# An antibody Fv against an archaeal Rpp14/Pop5 protein, swap by swap

The target, an Rpp14/Pop5 family protein from a Candidatus Bathyarchaeota archaeon: MTHPRKRYLLLELDLDPQEPGDQKIMYTRLIKTLKDLFGEFGLAQIELRSIESKGNLMIVRCRRGREHMVRCAALMLAFMDGKPIKVRTLRVSGTLNSLKRFLNKGSI

The starting antibody Fv: VH: EVKLEESGGGLVQPGGSMKLSCVASGFSSDKMMYNWVRQSPEKGLEWVAEIFSGGGVYVTYYAESVKGRFTISSDKSKRSVYLQMNNLRAEDTGIYFCSLQIKYDVYWGQGTLVTVSS VL: QAVVTQESALTTSPGETVTLTCRSSTGAVTTGNRVNWVQEKPDHLFTGLIGGKNKQQPGVPARFSGSLIGDKAALTITGAQTDDEAIYFCALNYFNMWVFGGGTKLTVL

Backbone model:
Amino acid sequence: MTHPRKRYLLLELDLDPQEPGDQKIMYTRLIKTLKDLFGEFGLAQIELRSIESKGNLMIVRCRRGREHMVRCAALMLAFMDGKPIKVRTLRVSGTLNSLKRFLNKGSI
Amino acid sequence: EVKLEESGGGLVQPGGSMKLSCVASGFSSDKMMYNWVRQSPEKGLEWVAEIFSGGGVYVTYYAESVKGRFTISSDKSKRSVYLQMNNLRAEDTGIYFCSLQIKYDVYWGQGTLVTVSS
Amino acid sequence: QAVVTQESALTTSPGETVTLTCRSSTGAVTTGNRVNWVQEKPDHLFTGLIGGKNKQQPGVPARFSGSLIGDKAALTITGAQTDDEAIYFCALNYFNMWVFGGGTKLTVL
């Protein structure tokens, strides 16, 4: 059995720096938006995982070929009812290490 | 002044169940992050579980060693957090601490001893 | 899986400055890891000293400070006192999990 290759997305979040729990709120809303747009089967096929966060930056992982679905859902967080969250996709990579370099440079 | 008090520890046989409680007071935040952390001579301090509540969100996370056996929950009206422990093993023996994070400040309770022994 | 490494033991004298370090196996420690420093005294008395963004917690003596030095987190005690003899743990956050170091036993002679 082969495992599909993965893709990593570096997200920039417009969150209150005084509230470390707000990344959990954002990630929960991202999951909900993916379910709303693509259904339970679509979400399962995306295989979204949170990998690492640093300040207002977060690395998530998805199945290869599903990056556009994650980016779409992330963009919609800025236009959803309630308290909108602006999320930008800064980089997409097949390797985690290239994003970690970018994350380390951007956190200080 | 933030205070945390754990209770519910004791002696239990392998395969048994136990529920720990933690009551918190002295704060007024609507975004709260509770953790259970355990201490043993063999492993030192080991994170067990986390619950975050706030902003209309309620999420839980677990250490891999306890997934499927332990359940963290909270009751906001009682300012309480709980740890339901099922299918207990000898390696779960330790002193269990509740901690509360409000923004970047972390507060600790005094712990409750759990002994899993035949 | 991430491993957090601390010195096992350090010895200092009253009035001296001592620095304890905390290293992550996954790379440089940053403010995103929300480093926490916790003091343990007998019997299992845990007191939070330094929270995320190296913020000193309320009521903690000014001699305790947190920082990032190179790739590591650091706890500095400026002017150590005999009652600072304790075990000091650091904890690092990786979004949905915490990892504790093994603790540093500080002796003040």
């Amino acid at each position: 059995m082969t495992h599909p290759r993965k893709r990593y997305l570096l997200l920039e979040l417009d969150l209150d720096p005084q509230e470390p729990g707000d990344q959990k709120i954002m990630y929960t809303r991202l999951i909900k938006t993916l379910k709303d747009l693509f259904g339970e089967f679509g979400l399962a096929q995306i295989e979204l995982r949170s990998i690492e966060s640093k300040g207002n930056l977060m690395i998530v992982r998805c199945r290869r070929g599903r990056e556009h679905m994650v980016r779409c859902a992330a963009l919609m967080l800025a236009f959803m009812d309630g308290k909108p969250i602006k999320v930008r996709t800064l980089r997409v990579s097949g390797t985690l290490n290239s994003l970690k370099r970018f994350l380390n440079k951007g956190s200080i | 002044e933030v205070k945390l008090e754990e209770s519910g520890g004791g002696l239990v046989q392998p395969g048994g169940s136990m529920k720990l409680s933690c009551v918190a007071s002295g704060f007024s935040s609507d975004k709260m992050m509770y953790n259970w952390v355990r201490q043993s001579p063999e492993k030192g301090l080991e994170w067990v579980a986390e619950i975050f509540s706030g902003g209309g969100v309620y999420v839980t996370y677990y250490a891999e060693s306890v997934k499927g056996r332990f359940t963290i929950s909270s009751d906001k009206s009682k300012r309480s957090v709980y740890l339901q422990m099922n299918n207990l093993r000898a390696e779960d023996t330790g002193i269990y601490f509740c901690s509360l994070q409000i923004k970047y400040d972390v507060y600790w309770g005094q712990g409750t001893l759990v002994t899993v022994s035949s | 899986q991430a491993v957090v490494t601390q010195e096992s033991a350090l010895t200092t004298s009253p009035g001296e400055t001592v620095t304890l370090t905390c290293r992550s196996s996954t790379g440089a420690v940053t403010t995103g890891n929300r480093v926490n420093w916790v003091q343990e005294k007998p019997d299992h008395l845990f007191t939070g000293l330094i929270g995320g963004k190296n913020k000193q917690q309320p009521g903690v003596p000014a001699r305790f400070s947190g920082s990032l030095i190179g790739d590591k987190a650091a706890l500095t005690i400026t002017g150590a006192q005999t009652d600072d003899e304790a075990i000091y743990f650091c904890a690092l956050n990786y979004f949905n999990m915490w990892v504790f170091g093994g603790g540093t036993k500080l002796t003040v002679l």

Binder residues carry H: (heavy chain) or L: (light chain), and target residues have no prefix. Numbering runs sequentially along each chain, not by an antibody scheme. Every structure and outcome here was computed, not measured.

The site centred on the target helix carrying Asp22, Lys24, Ile25 and Thr28. H:Glu50 formed a salt bridge with Lys24, and H:Lys31 with Asp22. CDR-H3 lay against the preceding loop, Pro17 to Pro20, while the light chain reached a strand at Ser50 and Lys54. Each candidate was built on the best design so far, called the working design.

## CDR-L3, CDR-H3 and the helix face

The first candidate, L:Asn96Phe, replaced a CDR-L3 residue that only grazed Lys24 and Ser50. In predicted binding, it tied with the working design and was set aside. The ring rested against Ser50, and L:Thr30 gained a hydrogen bond to Glu52, apparently without net benefit.

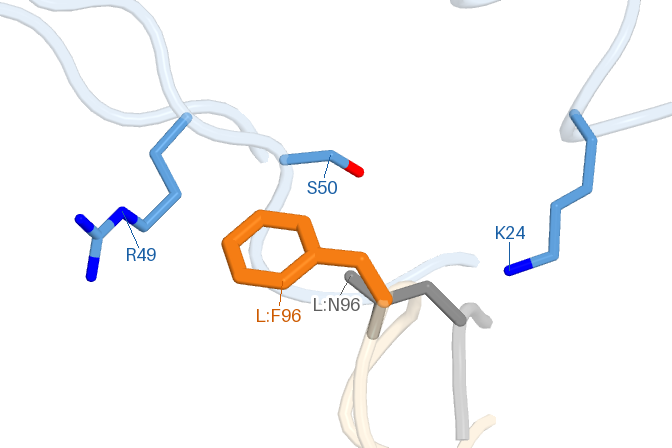
L:Asn96Phe near Lys24, Arg49 and Ser50, with the old side chain gray, the new one orange and target residues blue. These views use one predicted model apiece and draw its polar contacts as dashes; a bond that most other predictions lack is treated as absent in the text.

H:Tyr104Asn replaced a CDR-H3 tyrosine that hydrogen-bonded to the Pro17 backbone and lay against Gln18 and Pro20. According to the prediction, the swap made the binder worse at holding the target. No reliable pose emerged, but asparagine may have been too short to keep those contacts.

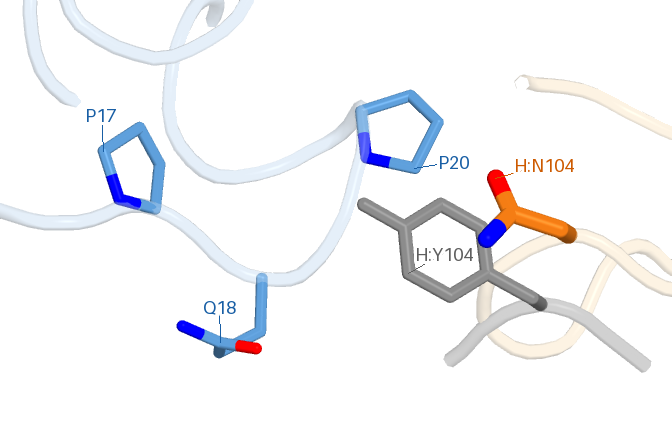
H:Tyr104Asn beside Pro17, Gln18 and Pro20.

H:Val57Lys changed a CDR-H2 valine that sat against Ile25 and Thr28. The mutant was expected to bind far less avidly than the working design. Its placement was uncertain, though a long, charged side chain probably suited this largely nonpolar contact poorly.

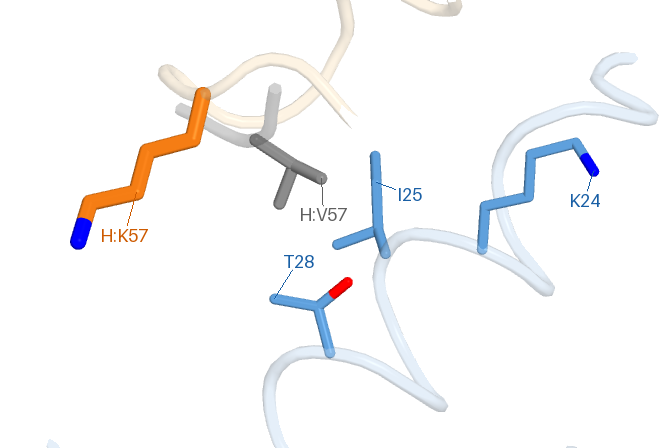
H:Val57Lys laid onto the earlier design's pose, with Lys24, Ile25 and Thr28.

H:Tyr104Thr again replaced the tyrosine touching Pro17, Gln18 and Pro20. With it in place, the modelled binder appeared to underperform the working design. There was no dependable pose to inspect; threonine kept a hydroxyl but presumably lacked the ring's reach.

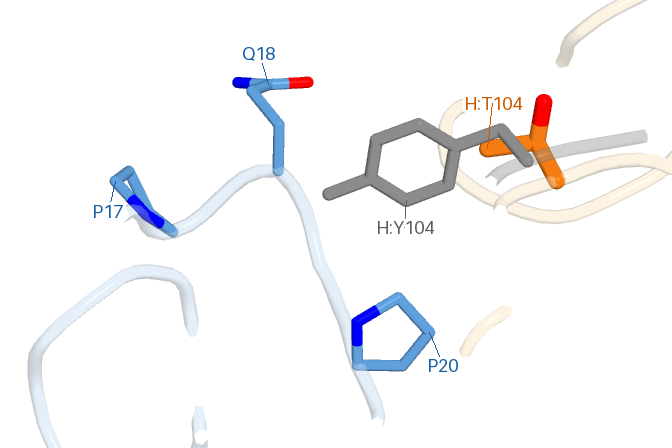
H:Tyr104Thr beside Pro17, Gln18 and Pro20.

## CDR-L1 and the heavy-chain loops

L:Thr30Trp enlarged a CDR-L1 residue resting on Lys54. Computed binding was level with the working design, so threonine stayed. Tryptophan touched Leu103 as well as Lys54, and packing appeared elsewhere against Glu19, Lys24 and Lys54. Extra contact alone was evidently not enough.

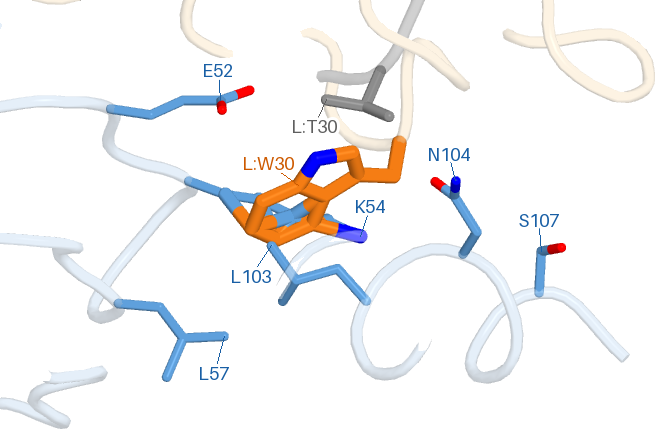
L:Thr30Trp among target residues including Glu52, Lys54 and Leu103.

H:Phe52Ser and H:Val57Asp came together in CDR-H2, where phenylalanine had covered Gly21, Lys24 and Ile25, and valine Ile25 and Thr28. The prediction was a far poorer hold on the target. No trustworthy pose resulted. Losing hydrophobic cover over the helix was a likely cause, though neither swap could be singled out.

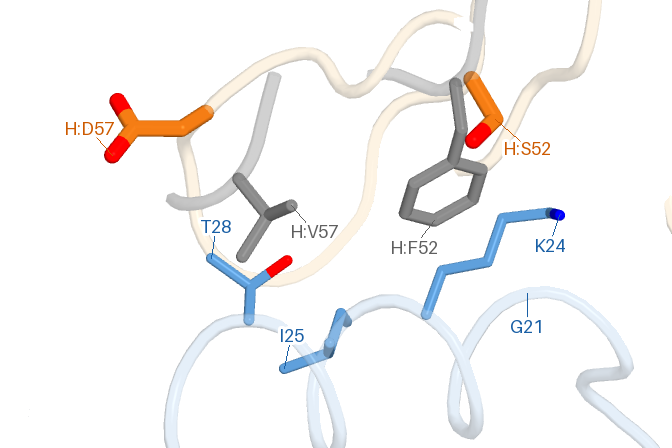
H:Phe52Ser and H:Val57Asp laid onto the earlier design's pose, with Gly21, Lys24, Ile25 and Thr28.

H:Gly55Arg added a side chain where CDR-H2 just brushed Ile25 and Arg29. This mutant was predicted to bind less avidly than the working design. It could not be placed reliably, but arginine's length, or its positive charge near Arg29, may have been unwelcome.

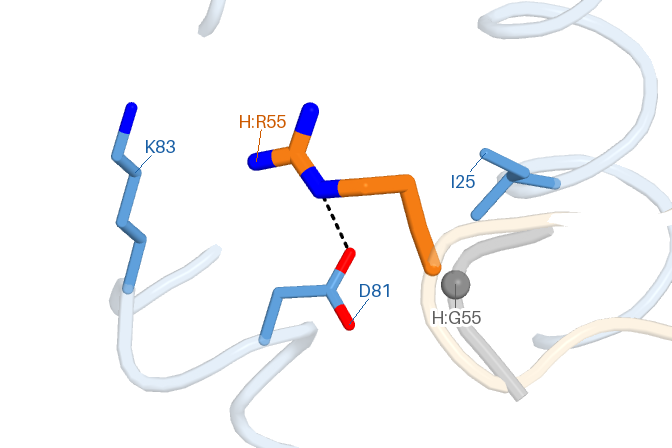
H:Gly55Arg near Ile25, Asp81 and Lys83.

H:Met33Trp and H:Tyr104Val replaced a CDR-H1 methionine lying against Lys24 and the tyrosine at Pro17, Gln18 and Pro20. With both in place, the binder fell far short of the working design in predicted binding. The pose was unresolved, so crowding by tryptophan and lost loop contacts both remained possible causes.

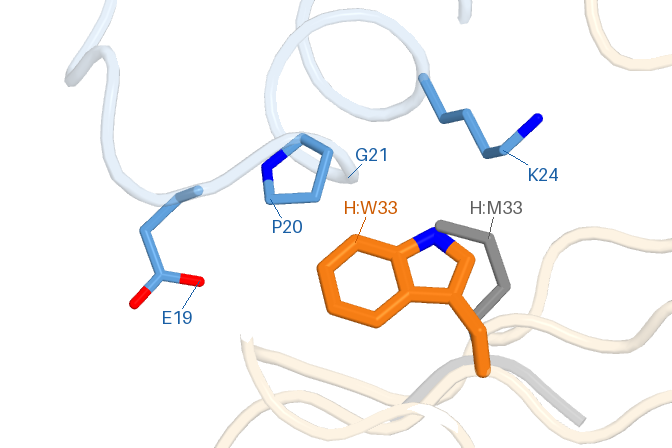
H:Met33Trp laid onto the earlier design's pose, with Glu19, Pro20, Gly21 and Lys24.

## The rim at CDR-L2 and CDR-H2

L:Lys53Thr shortened a CDR-L2 lysine that scarcely reached Pro17. The computed comparison with the working design was a draw, and the swap was not kept. Threonine made no stable target contact, and the backbone hydrogen bond from L:Phe95 to Lys24 disappeared without evident cost.

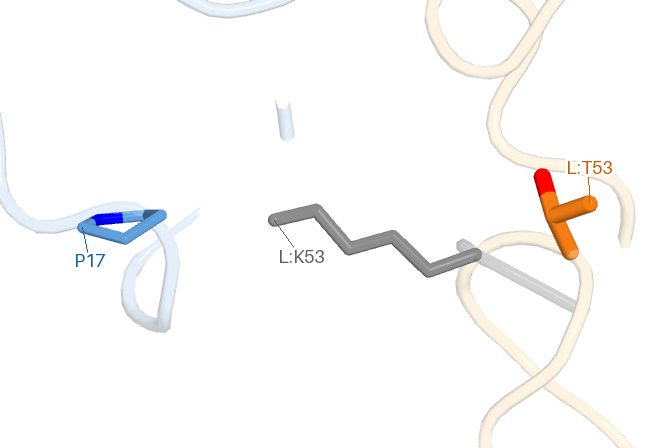
L:Lys53Thr near Pro17.

H:Gly54Leu replaced a CDR-H2 glycine in glancing contact with Ile25. By the prediction, it left the binder much worse at holding the target. No firm pose was found; the loop may have needed glycine's small size or backbone freedom.

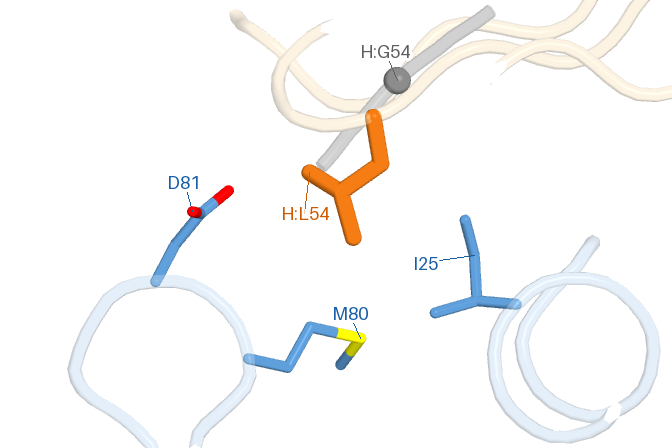
H:Gly54Leu near Ile25, Met80 and Asp81.

L:Lys53Arg changed the lysine at the fringe of Pro17 while keeping its charge. The mutant was expected to bind far more avidly, and it became the working design. Arginine itself made no lasting target contact. In CDR-L1, however, the L:Ala28 backbone hydrogen-bonded to Lys54, L:Gly32 bonded backbone to backbone with target Gly55, and L:Asn33 settled against Lys54. Meanwhile H:Tyr104 lost Pro20. The benefit may have been indirect, through better seating of CDR-L1, but the contacts did not show how arginine brought that about.

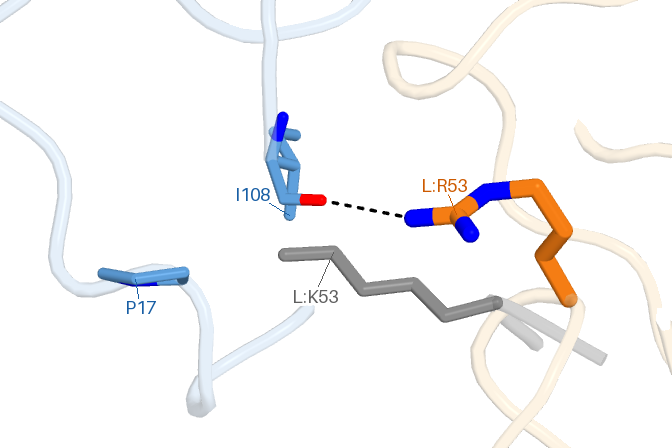
L:Lys53Arg near Pro17 and Ile108.

## The salt bridges and the target strand

H:Lys31Arg and H:Glu50Asp altered the CDR-H1 lysine that touched Glu19 and paired with Asp22, and the CDR-H2 glutamate paired with Lys24. So changed, the modelled binder appeared to underperform the working design by a wide margin. Both salt bridges survived, and arginine added another to Glu19 and a hydrogen bond to the Pro20 backbone. Contacts also formed elsewhere with Gln18, Thr28 and Arg29. Yet arginine sat near the like-charged Lys83, and L:Phe95 lost its backbone bond to Lys24. Altered side-chain lengths may have strained the fit, with neither swap separately to blame.

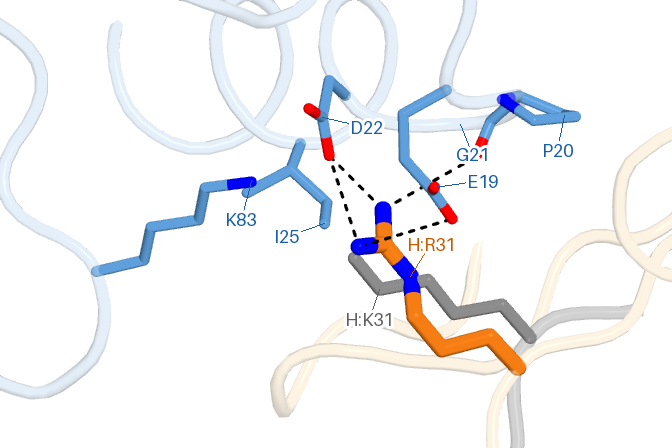
H:Lys31Arg among target residues including Glu19, Pro20, Asp22 and Lys83.

L:Phe95His replaced a CDR-L3 residue that now nestled among Gln23, Lys24, Tyr27, Ser50 and Met58, its backbone hydrogen-bonded to Lys24. In predicted binding, the advantage went heavily to the working design. Histidine lay along Ser50, Ile51 and Glu52 and bonded to the Ile51 backbone. Elsewhere, hydrogen bonds formed to Asp16 and Gln18, while L:Asn33 left Lys54. In this setting, the polar gains probably failed to repay the lost packing.

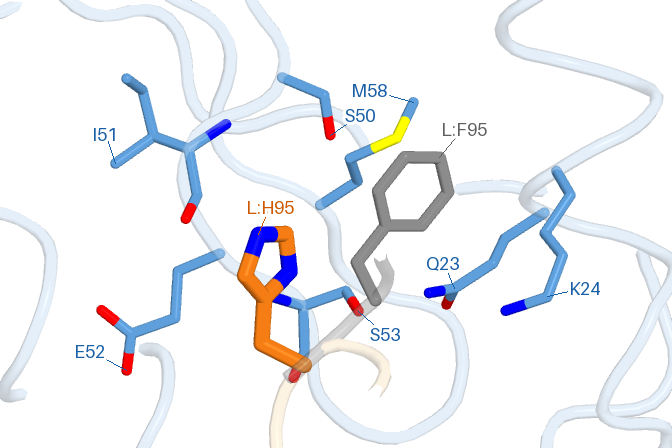
L:Phe95His with Gln23, Lys24, Met58 and the strand from Ser50 to Ser53.

The next candidate combined H:Tyr104Asn and L:Phe95His, replacing the tyrosine at Pro17 and Gln18 and the phenylalanine spanning helix and strand. According to the prediction, the pair improved the binder's hold, and both swaps entered the working design. Asparagine only skimmed Gln18. Histidine lay along Ser50 to Ser53 and hydrogen-bonded to both serines, and L:Asn96 gained a bond to Lys24. Each swap had lost alone, although H:Tyr104Asn had been tried before L:Lys53Arg was present. Perhaps the smaller heavy-chain residue let histidine settle into better hydrogen-bonding geometry.

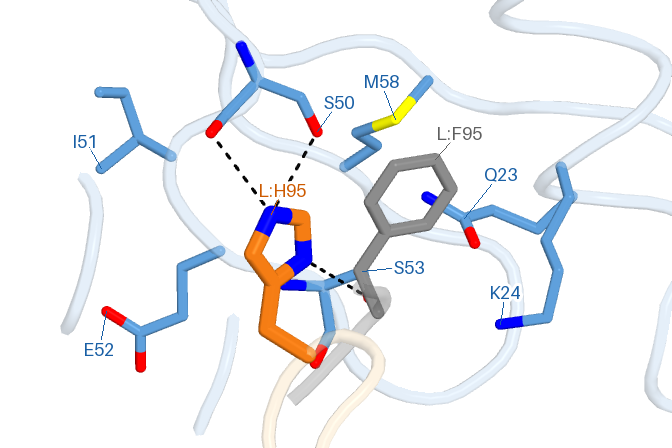
L:Phe95His in the paired candidate, with Gln23, Lys24, Met58 and Ser50 to Ser53.

## CDR-H2 and CDR-H1 along the helix

H:Gly55Asp changed the glycine lightly touching Ile25 and Arg29. The mutant was predicted to bind more avidly than the working design and was carried forward. Aspartate leaned on Ile25, and L:Arg34 gained contact with Ile108. Since arginine had fared worse here, a short acidic group plausibly suited the vicinity of Arg29, although no salt bridge appeared in this candidate.

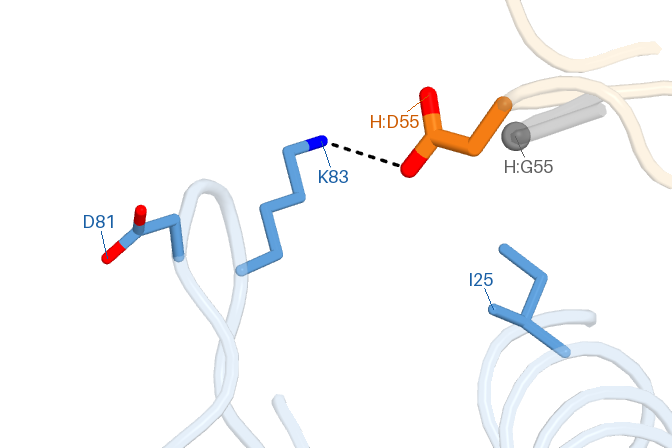
H:Gly55Asp near Ile25, Asp81 and Lys83.

H:Lys31Gly removed the side chain that rested on Glu19, paired with Asp22 and lay near Lys83. With glycine in place, computed binding fell far below that of the working design. Glycine held no steady contact, and the pose shifted. H:Asp55 gained a salt bridge to Arg29, and H:Met33 and H:Phe52 found new packing, but H:Asp55 and H:Val57 left Ile25 and H:Val59 left Lys24. The lysine had probably kept the heavy chain in register on the helix.

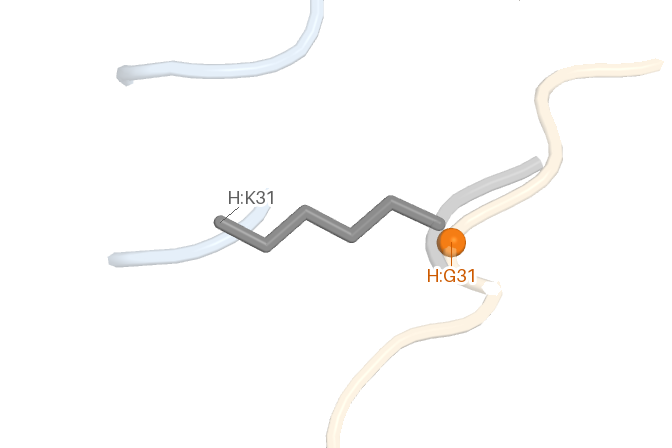
H:Lys31Gly with the old binder laid onto the new pose and no target residue close enough to draw.

## The whole interface

The best design carried L:Lys53Arg, L:Phe95His, H:Tyr104Asn and H:Gly55Asp: VH: EVKLEESGGGLVQPGGSMKLSCVASGFSSDKMMYNWVRQSPEKGLEWVAEIFSGDGVYVTYYAESVKGRFTISSDKSKRSVYLQMNNLRAEDTGIYFCSLQIKNDVYWGQGTLVTVSS VL: QAVVTQESALTTSPGETVTLTCRSSTGAVTTGNRVNWVQEKPDHLFTGLIGGRNKQQPGVPARFSGSLIGDKAALTITGAQTDDEAIYFCALNYHNMWVFGGGTKLTVL

It was predicted to bind far better than the start, and its interface was modelled with confidence.

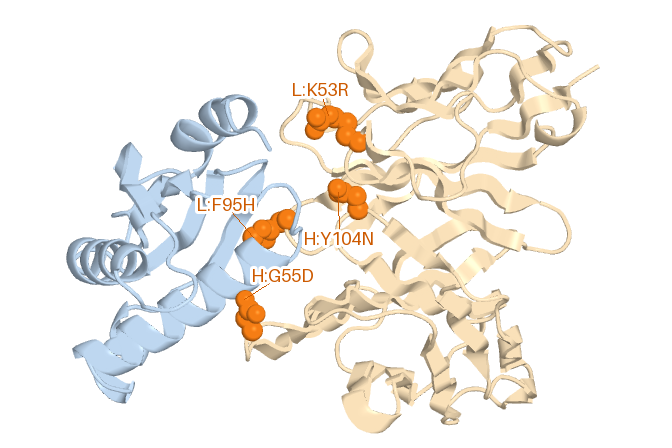
The final complex, with the target pale blue, the binder pale orange and side chains that differ from the start as orange spheres.

On the target helix, the predictions favored charge pairs beside hydrophobic cover: H:Lys31 with Asp22, H:Glu50 with Lys24, and H:Phe52, H:Val57, H:Val59 and H:Tyr61 across the face bearing Lys24, Ile25 and Thr28. Alongside, they preferred glycine at H:54 and a short acidic residue at H:55.

On the strand, they favored hydrogen bonds from CDR-L1 to Lys54 and neighbouring Gly55, which arrived with arginine at L:53. They also favored L:His95 bonding to Ser50 and Ser53, but only in company with the small H:Asn104.

They argued against charged or small polar residues in the CDR-H2 hydrophobic patch, bulk at H:54, arginine at H:55, removing the H:Lys31 side chain, resizing both salt-bridge partners at once, and changing H:Tyr104 or L:Phe95 to the smaller residues on its own.